# An antibody Fv against the TRAM domain of RimO

The starting design is an antibody Fv that lies across the strands and loops of its target, the TRAM domain of the ribosomal protein uS12 methylthiotransferase RimO from *Desulfitobacterium hafniense*. Structures and binding changes alike are computed predictions, not measurements.

Target: QRWVGQTLKVLIEEALPDQRWVGRSEGDAPEIDGVVYVDSPGELEIGDFVLVKITRADSYDLMGEVVQ

Starting design: VH: EVQLVESGGGLVQPGGSLRLSCAASEFKFFLYPMSWVRQAPGKGLEWVSVITRIGNTYYADSVKGRFTISRDNSKNTLYLQMNSLRAEDTGVYYCARVALSYFDYWGQGTLVTVSS VL: DIQMTQSPSSLSASVGDRVTITCQASQDVSDYLNWYQQKPGKAPKLLIFDTSRPMTGVPSRFSASGSGTDFTFTISSLQPEDIATYYCHQDYDIHATFGQGTRLEIK

Computed backbone of the complex, before any changes:
Amino acid sequence: QRWVGQTLKVLIEEALPDQRWVGRSEGDAPEIDGVVYVDSPGELEIGDFVLVKITRADSYDLMGEVVQ
Amino acid sequence: EVQLVESGGGLVQPGGSLRLSCAASEFKFFLYPMSWVRQAPGKGLEWVSVITRIGNTYYADSVKGRFTISRDNSKNTLYLQMNSLRAEDTGVYYCARVALSYFDYWGQGTLVTVSS
Amino acid sequence: DIQMTQSPSSLSASVGDRVTITCQASQDVSDYLNWYQQKPGKAPKLLIFDTSRPMTGVPSRFSASGSGTDFTFTISSLQPEDIATYYCHQDYDIHATFGQGTRLEIK
Repeated sequence: QRWVGQTLKVLIEEALPDQRWVGRSEGDAPEIDGVVYVDSPGELEIGDFVLVKITRADSYDLMGEVVQ
Repeated sequence: EVQLVESGGGLVQPGGSLRLSCAASEFKFFLYPMSWVRQAPGKGLEWVSVITRIGNTYYADSVKGRFTISRDNSKNTLYLQMNSLRAEDTGVYYCARVALSYFDYWGQGTLVTVSS
Repeated sequence: DIQMTQSPSSLSASVGDRVTITCQASQDVSDYLNWYQQKPGKAPKLLIFDTSRPMTGVPSRFSASGSGTDFTFTISSLQPEDIATYYCHQDYDIHATFGQGTRLEIK
């Protein structure tokens, strides 16, 4: 099932360059084996949960934007 | 800064075997898929294999059945076991980190030469 | 597998010229199209990802656009350090594929 358009709760694990972060989805998306890449113009804290609207899915991973 | 260092290349006869390693540092290795990409002398880039963060593996048709990608997250190391090597497997083998749908960091490569 | 065809295969241009390289996919790859630069004797380096997003530190003279099957990479004013081979790459399919490369030289 495609996750694009849904909002997931994401634990932030690592910062990437270019205003992007890597996180893992909360357990209510158990078929997601990959990580969630998160675009945020603001600073995120490693170890925090954020809400992410999923905008893209590929073979491995999801990507989205922080919603609140 | 992300660092990827390949090793294990060398000269091997056709039909032989070789095991490549890629040591990763300066990032949480377990979060990312990892890929091998090769380049024959004077030729373009050819994707070889990818392993997901949880261990699922995928291979180019040209190497399927002969090459095995694996990872050891406790050692931050990616491996490529190459069996039944052929002359057309000759090239520089690059280790690359996969971020989303692109290879954001690459090692400097290790040369594999398959020749009698 | 998705075939990626780059044009031209090689190109010779003068410093200051505008350089354009195209990449065509054999099927729709959405915006999962990336561009790499490889200087002689070096590993490839990602310049542009997701069709048009530059990596941090990439000079503004590099840009790219496109969608679906047709993609364009542009150097607005060629510099001597831009001598390299450039590759497009799709990762829409699990079997990633690269274009055959475009070798860029200074006249």

Numbering is sequential along each chain. CDR-H1 meets target Glu13 and Glu14, CDR-H2 reaches target Asp33 and Tyr60, and CDR-H3 rests on target Tyr37. CDR-L2 faces a charged patch formed by target Asp18, Arg20, Asp39 and Arg56. Each step is made on the reference, the best design so far.

## Heavy-chain F27H and L31I

With F27H and L31I, predicted binding is worse than for the starting design. In CDR-H1, Phe27 only grazes target Glu14, while Leu31 rests against target Glu13 and Glu14. The variant cannot be placed reliably, so contacts offer no explanation.

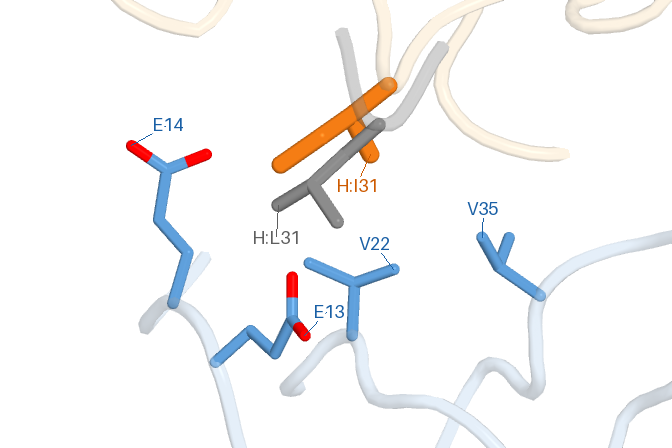
Heavy-chain L31I near target Glu13, Glu14, Val22 and Val35, with the old side chain gray, the new one orange and target residues blue. Here and below, any dashes link polar atoms that lie close in one sampled model; the text follows the consensus of the predictions, so the two can differ.

## Heavy-chain L31K and light-chain D91E

Predicted binding for L31K with D91E seems lower than for the reference. Lysine might be expected to suit the target glutamates beside heavy-chain Leu31, and light-chain Asp91 hardly reaches target Tyr60. The pose is again too uncertain to interpret.

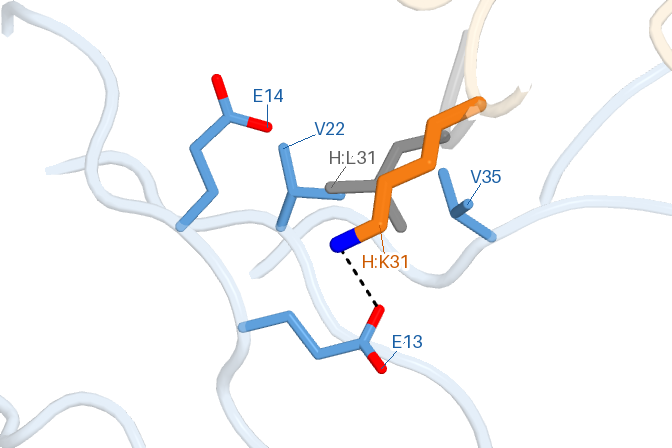
Heavy-chain L31K with target Glu13, Glu14, Val22 and Val35.

## Heavy-chain L100A and light-chain Y32R

L100A with Y32R gains modelled strength and becomes the reference. In CDR-H3, alanine gives up the leucine's contact with target Met63 but still touches target Tyr37 and keeps the backbone hydrogen bond to it. Light-chain Arg32 trades a hydrogen bond to the backbone of target Ala57 for a salt bridge with target Asp58, plausibly outweighing its closeness to target Arg56. Heavy-chain Thr52 and Asn56 also gain hydrogen bonds to target Asp33.

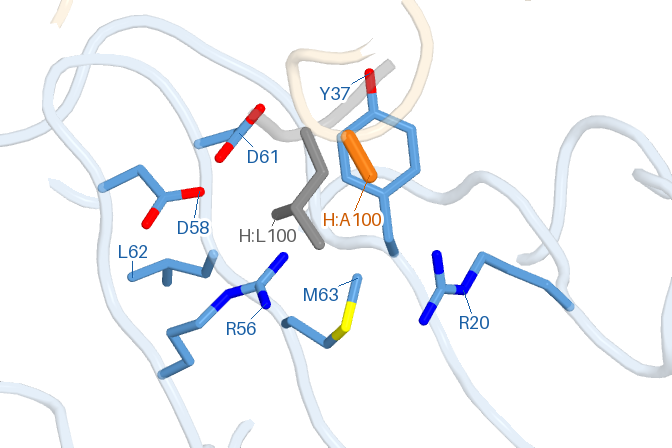
Heavy-chain L100A with target Tyr37, Met63 and neighbors.

## Heavy-chain P33N and T52S

P33N with T52S is predicted to bind better, and both are carried forward. Pro33 leans on target Tyr60, whereas asparagine hydrogen-bonds to target Asp61, a natural partner for an amide. Ser52 stays against Tyr60, and heavy-chain Tyr58 joins it. The hydrogen bonds from heavy-chain positions 52 and 56 to target Asp33 disappear, so they seem dispensable.

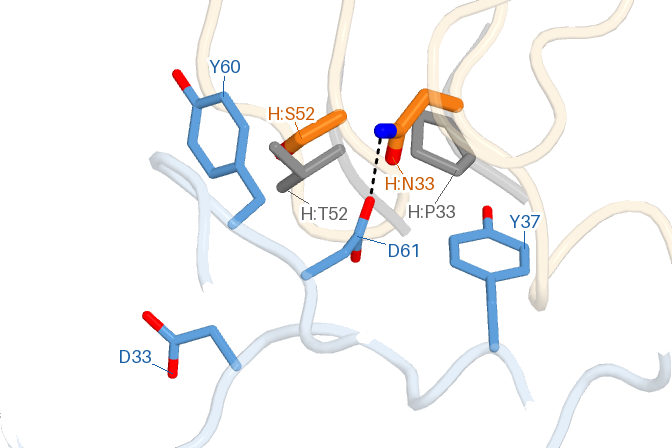
Heavy-chain P33N and T52S with target Asp33, Tyr37, Tyr60 and Asp61.

## Heavy-chain Y32R and I54G

Computed binding for Y32R with I54G falls below the reference. Tyr32 hydrogen-bonds to target Glu14 and covers target Leu16 and Val22. Arginine makes a salt bridge with Glu14 but leaves Leu16, and glycine removes most of Ile54's contact with target Asp33. Heavy-chain Lys28 also loses part of its hold on the target glutamates. The new charge pair apparently cannot repay these losses.

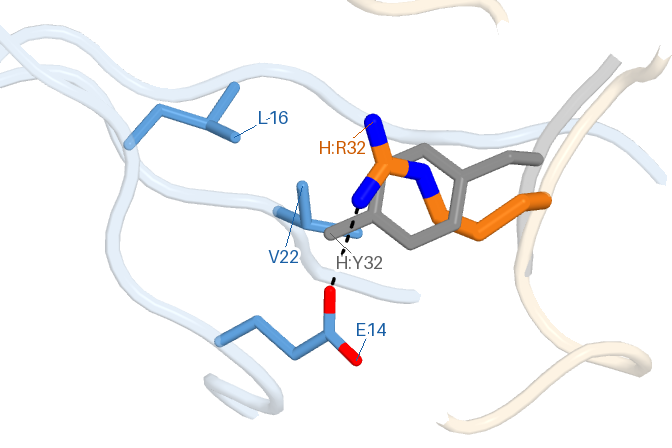
Heavy-chain Y32R with target Glu14, Leu16 and Val22.

## Heavy-chain F30S and A100G

F30S with A100G loses modelled strength. Position 30 only brushes target Arg24 with either side chain. Glycine keeps the backbone hydrogen bond to target Tyr37 but has no methyl group to set against it, which may loosen CDR-H3. The salt bridges from light-chain Asp50 to target Arg20 and light-chain Arg53 to target Asp18 also go.

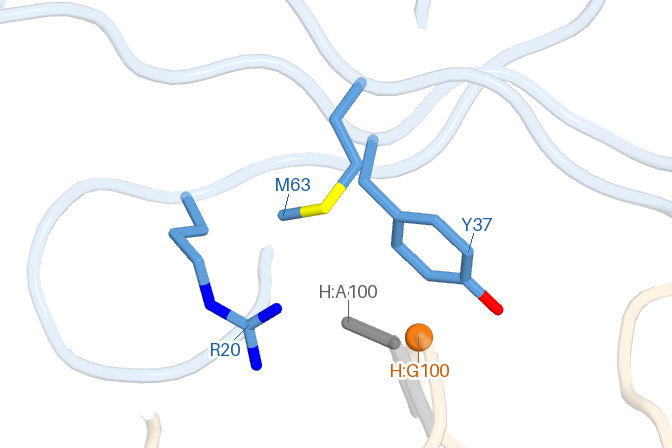
Heavy-chain A100G with target Arg20, Tyr37 and Met63.

## Heavy-chain L31H and N33H

L31H with N33H is predicted to bind far worse. Locally both look reasonable: His31 hydrogen-bonds to target Glu14, though it loses the leucine's contact with target Arg24, and His33 keeps a hydrogen bond to target Asp61. However, heavy-chain Lys28 loses its salt bridge and hydrogen bonds with target Glu13 and Glu14. Accommodating the rings may displace CDR-H1.

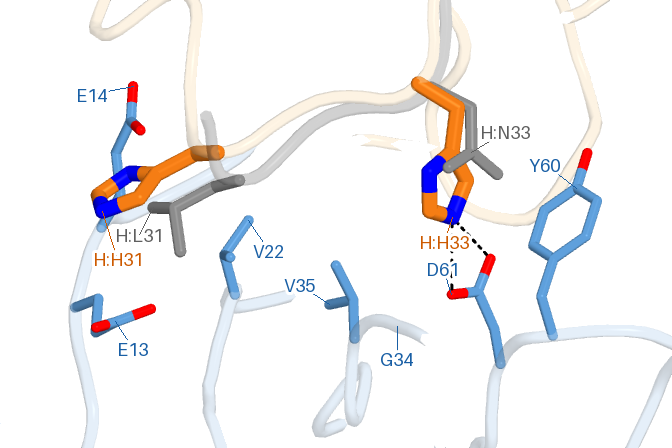
Heavy-chain L31H and N33H with target Glu13, Glu14, Tyr60, Asp61 and neighbors.

## Heavy-chain S101R and light-chain R53K

Predicted affinity for S101R with R53K is lower than for the reference. Heavy-chain Arg101 turns a marginal contact with target Asp58 into a salt bridge. Light-chain Lys53, however, loses the arginine's salt bridges to target Asp18 and Asp39 and its hydrogen bond to the Asp18 backbone, while remaining near the like charge of target Arg20. The broad guanidinium group probably spans this site as a single amine cannot.

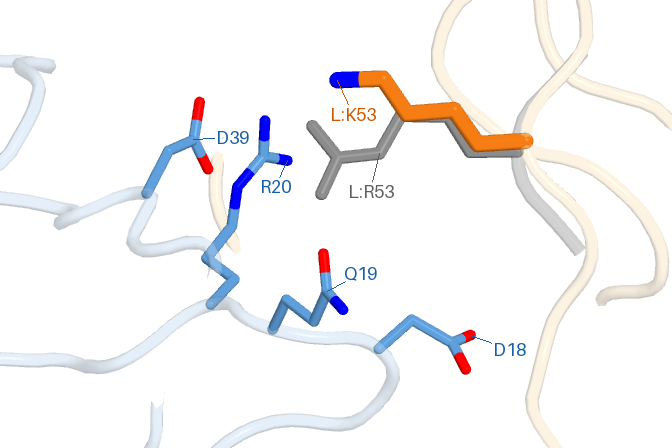
Light-chain R53K with target Asp18, Gln19, Arg20 and Asp39.

## Heavy-chain K28L and light-chain R53H

K28L with R53H suffers a large loss of modelled strength. Heavy-chain Leu28 preserves the backbone hydrogen bond to target Glu14 but cannot replace the lysine's salt bridge and hydrogen bond with target Glu13. Light-chain His53 makes no lasting contact with the target. Removing positive charge from both acidic patches likely explains the drop.

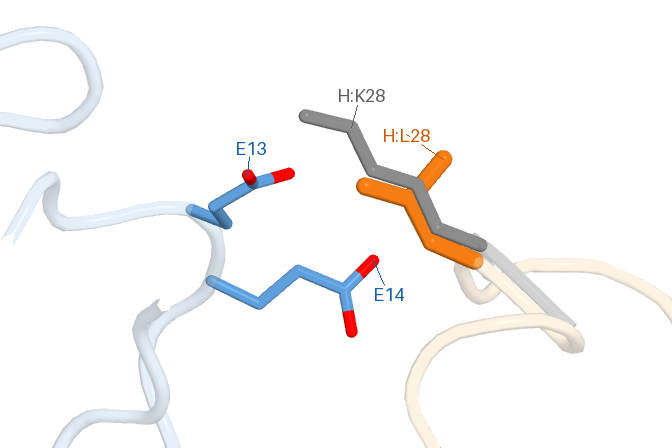
Heavy-chain K28L with target Glu13 and Glu14.

## Heavy-chain L31V and Y32L

L31V with Y32L is predicted to bind about equally well, so the reference stays. Both new side chains contact hydrophobic target Val22, and Val31 still touches target Glu13, but the tyrosine's hydrogen bond to target Glu14 is gone. Heavy-chain Arg53 takes over the Glu13 salt bridge from heavy-chain Lys28, which may help balance the losses.

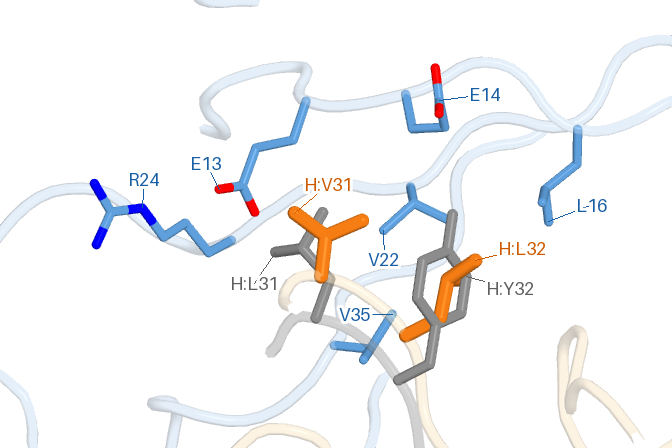
Heavy-chain L31V and Y32L with target Glu13, Glu14, Val22 and neighbors.

## Heavy-chain A100S and light-chain M55E

Computed binding for A100S with M55E is weaker than for the reference. Heavy-chain Ser100 meets target Tyr37 much as alanine does. Light-chain Glu55 exchanges the methionine's contact with target Pro17 for a salt bridge to target Arg20. Meanwhile light-chain Asp50 loses its own bridge to Arg20, and light-chain Arg53 its bridge to target Asp18. The added acid seems to compete with an existing network.

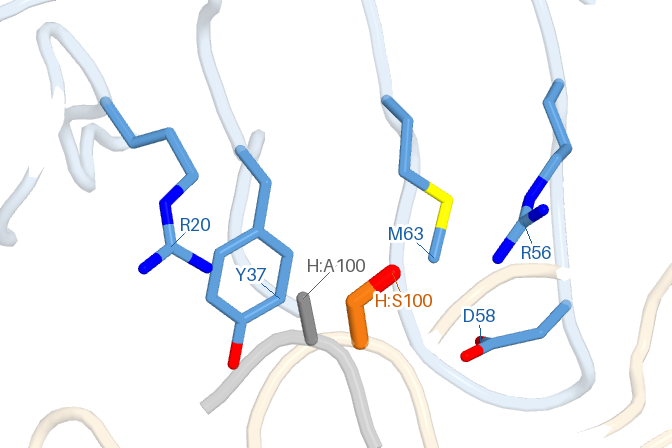
Heavy-chain A100S with target Tyr37 and neighbors.

## Heavy-chain L31Y and S101R

With L31Y and S101R, the modelled interaction is far weaker. No reliable pose emerges to explain it. Tyrosine may be too bulky for Leu31's place against target Glu13, Glu14 and Arg24, but Arg101 also features in an earlier loss, so either could be responsible.

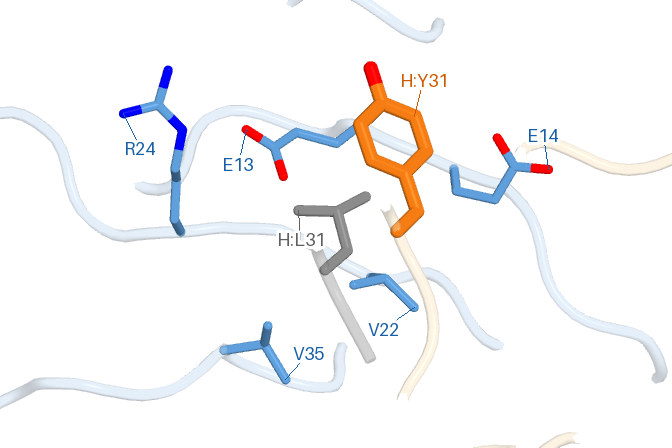
Heavy-chain L31Y with target Glu13, Glu14, Arg24 and neighbors.

## Heavy-chain N33D and Y58R

N33D with Y58R is predicted to bind worse. Aspartate replaces the asparagine's hydrogen bond to target Asp61 with a probably repulsive pairing of negative charges. Arg58 gives up the tyrosine's hydrogen bond and ring contact with target Tyr60 and finds no stable partner.

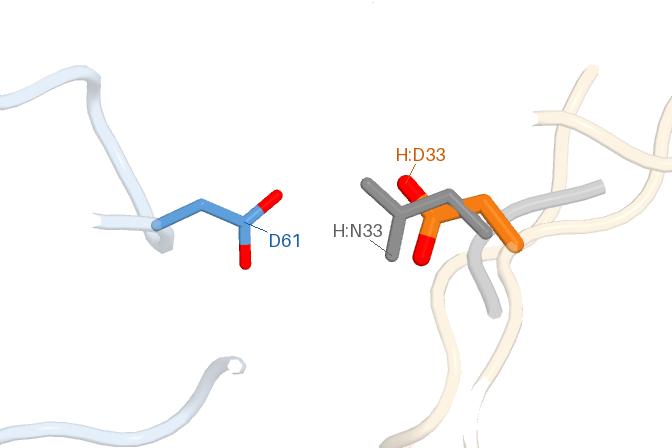
Heavy-chain N33D with target Asp61.

## Heavy-chain Y58N and S101G

Predicted binding for Y58N with S101G is higher, and this variant becomes the reference. Asn58 scarcely reaches target Tyr60, and Gly101 loses the serine's slight contact with target Asp58, while heavy-chain Val50 now meets Tyr60. These contacts do not really explain the gain. They do suggest that the Tyr58 ring is dispensable, making Asp33 on the heavy chain the likelier problem in the previous step.

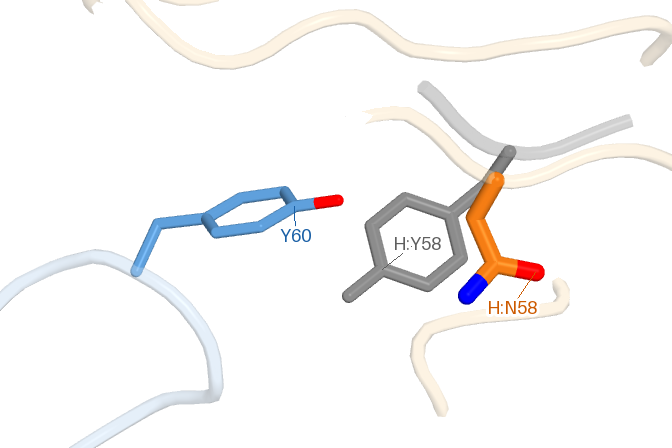
Heavy-chain Y58N with target Tyr60.

## Heavy-chain Y32H and light-chain F49N

Y32H with F49N gains modelled strength, and both are kept. Heavy-chain His32 retains the hydrogen bond to target Glu14 while leaving target Leu16 and Val22, and heavy-chain Arg97 gains a salt bridge with Glu14, perhaps because the smaller ring makes room. In the light-chain framework, Asn49 hydrogen-bonds to target Asp18, which phenylalanine only touches. Heavy-chain Asn58 now hydrogen-bonds to target Tyr60, and the backbone bond to target Tyr37 passes from heavy-chain Ala100 to Ala99. Light-chain Arg53 loses its bridge to target Asp39.

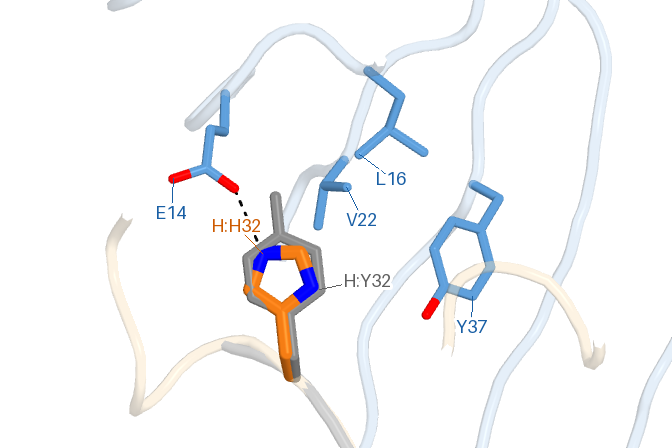
Heavy-chain Y32H with target Glu14, Leu16, Val22 and Tyr37.

## What this target wants from a binder

The best design combines heavy-chain Y32H, P33N, T52S, Y58N, L100A and S101G with light-chain Y32R and F49N. It has a confidently modelled interface and is predicted to bind far better than the starting design.

Final design: VH: EVQLVESGGGLVQPGGSLRLSCAASEFKFFLHNMSWVRQAPGKGLEWVSVISRIGNTNYADSVKGRFTISRDNSKNTLYLQMNSLRAEDTGVYYCARVAAGYFDYWGQGTLVTVSS VL: DIQMTQSPSSLSASVGDRVTITCQASQDVSDRLNWYQQKPGKAPKLLINDTSRPMTGVPSRFSASGSGTDFTFTISSLQPEDIATYYCHQDYDIHATFGQGTRLEIK

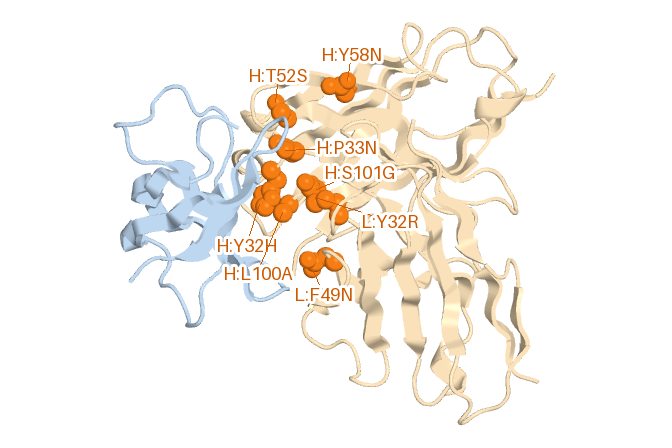
The final complex, with the target pale blue, the binder pale orange and side chains that differ from the start as orange spheres.

Because the mutations come in pairs, their individual contributions remain inferences. The predictions favor positive charges and hydrogen-bond donors facing the target's acids. On the heavy chain, that means Lys28 at target Glu13, His32 and Arg97 at Glu14, and Asn33 at Asp61. On the light chain, it means Arg32 at target Asp58 and Asn49 and Arg53 at Asp18, with Asp50 answering target Arg20 and Arg56.

Elsewhere on the heavy chain, they favor modest side chains: leucine or possibly valine at 31, alanine at 100 against target Tyr37, glycine at 101, and Ser52 and Asn58 around target Tyr60.

They argue against rings at heavy-chain 31, an acid facing target Asp61, and replacing heavy-chain Lys28 or light-chain Arg53. An added salt bridge does not ensure better predicted binding when established contacts are lost along with it.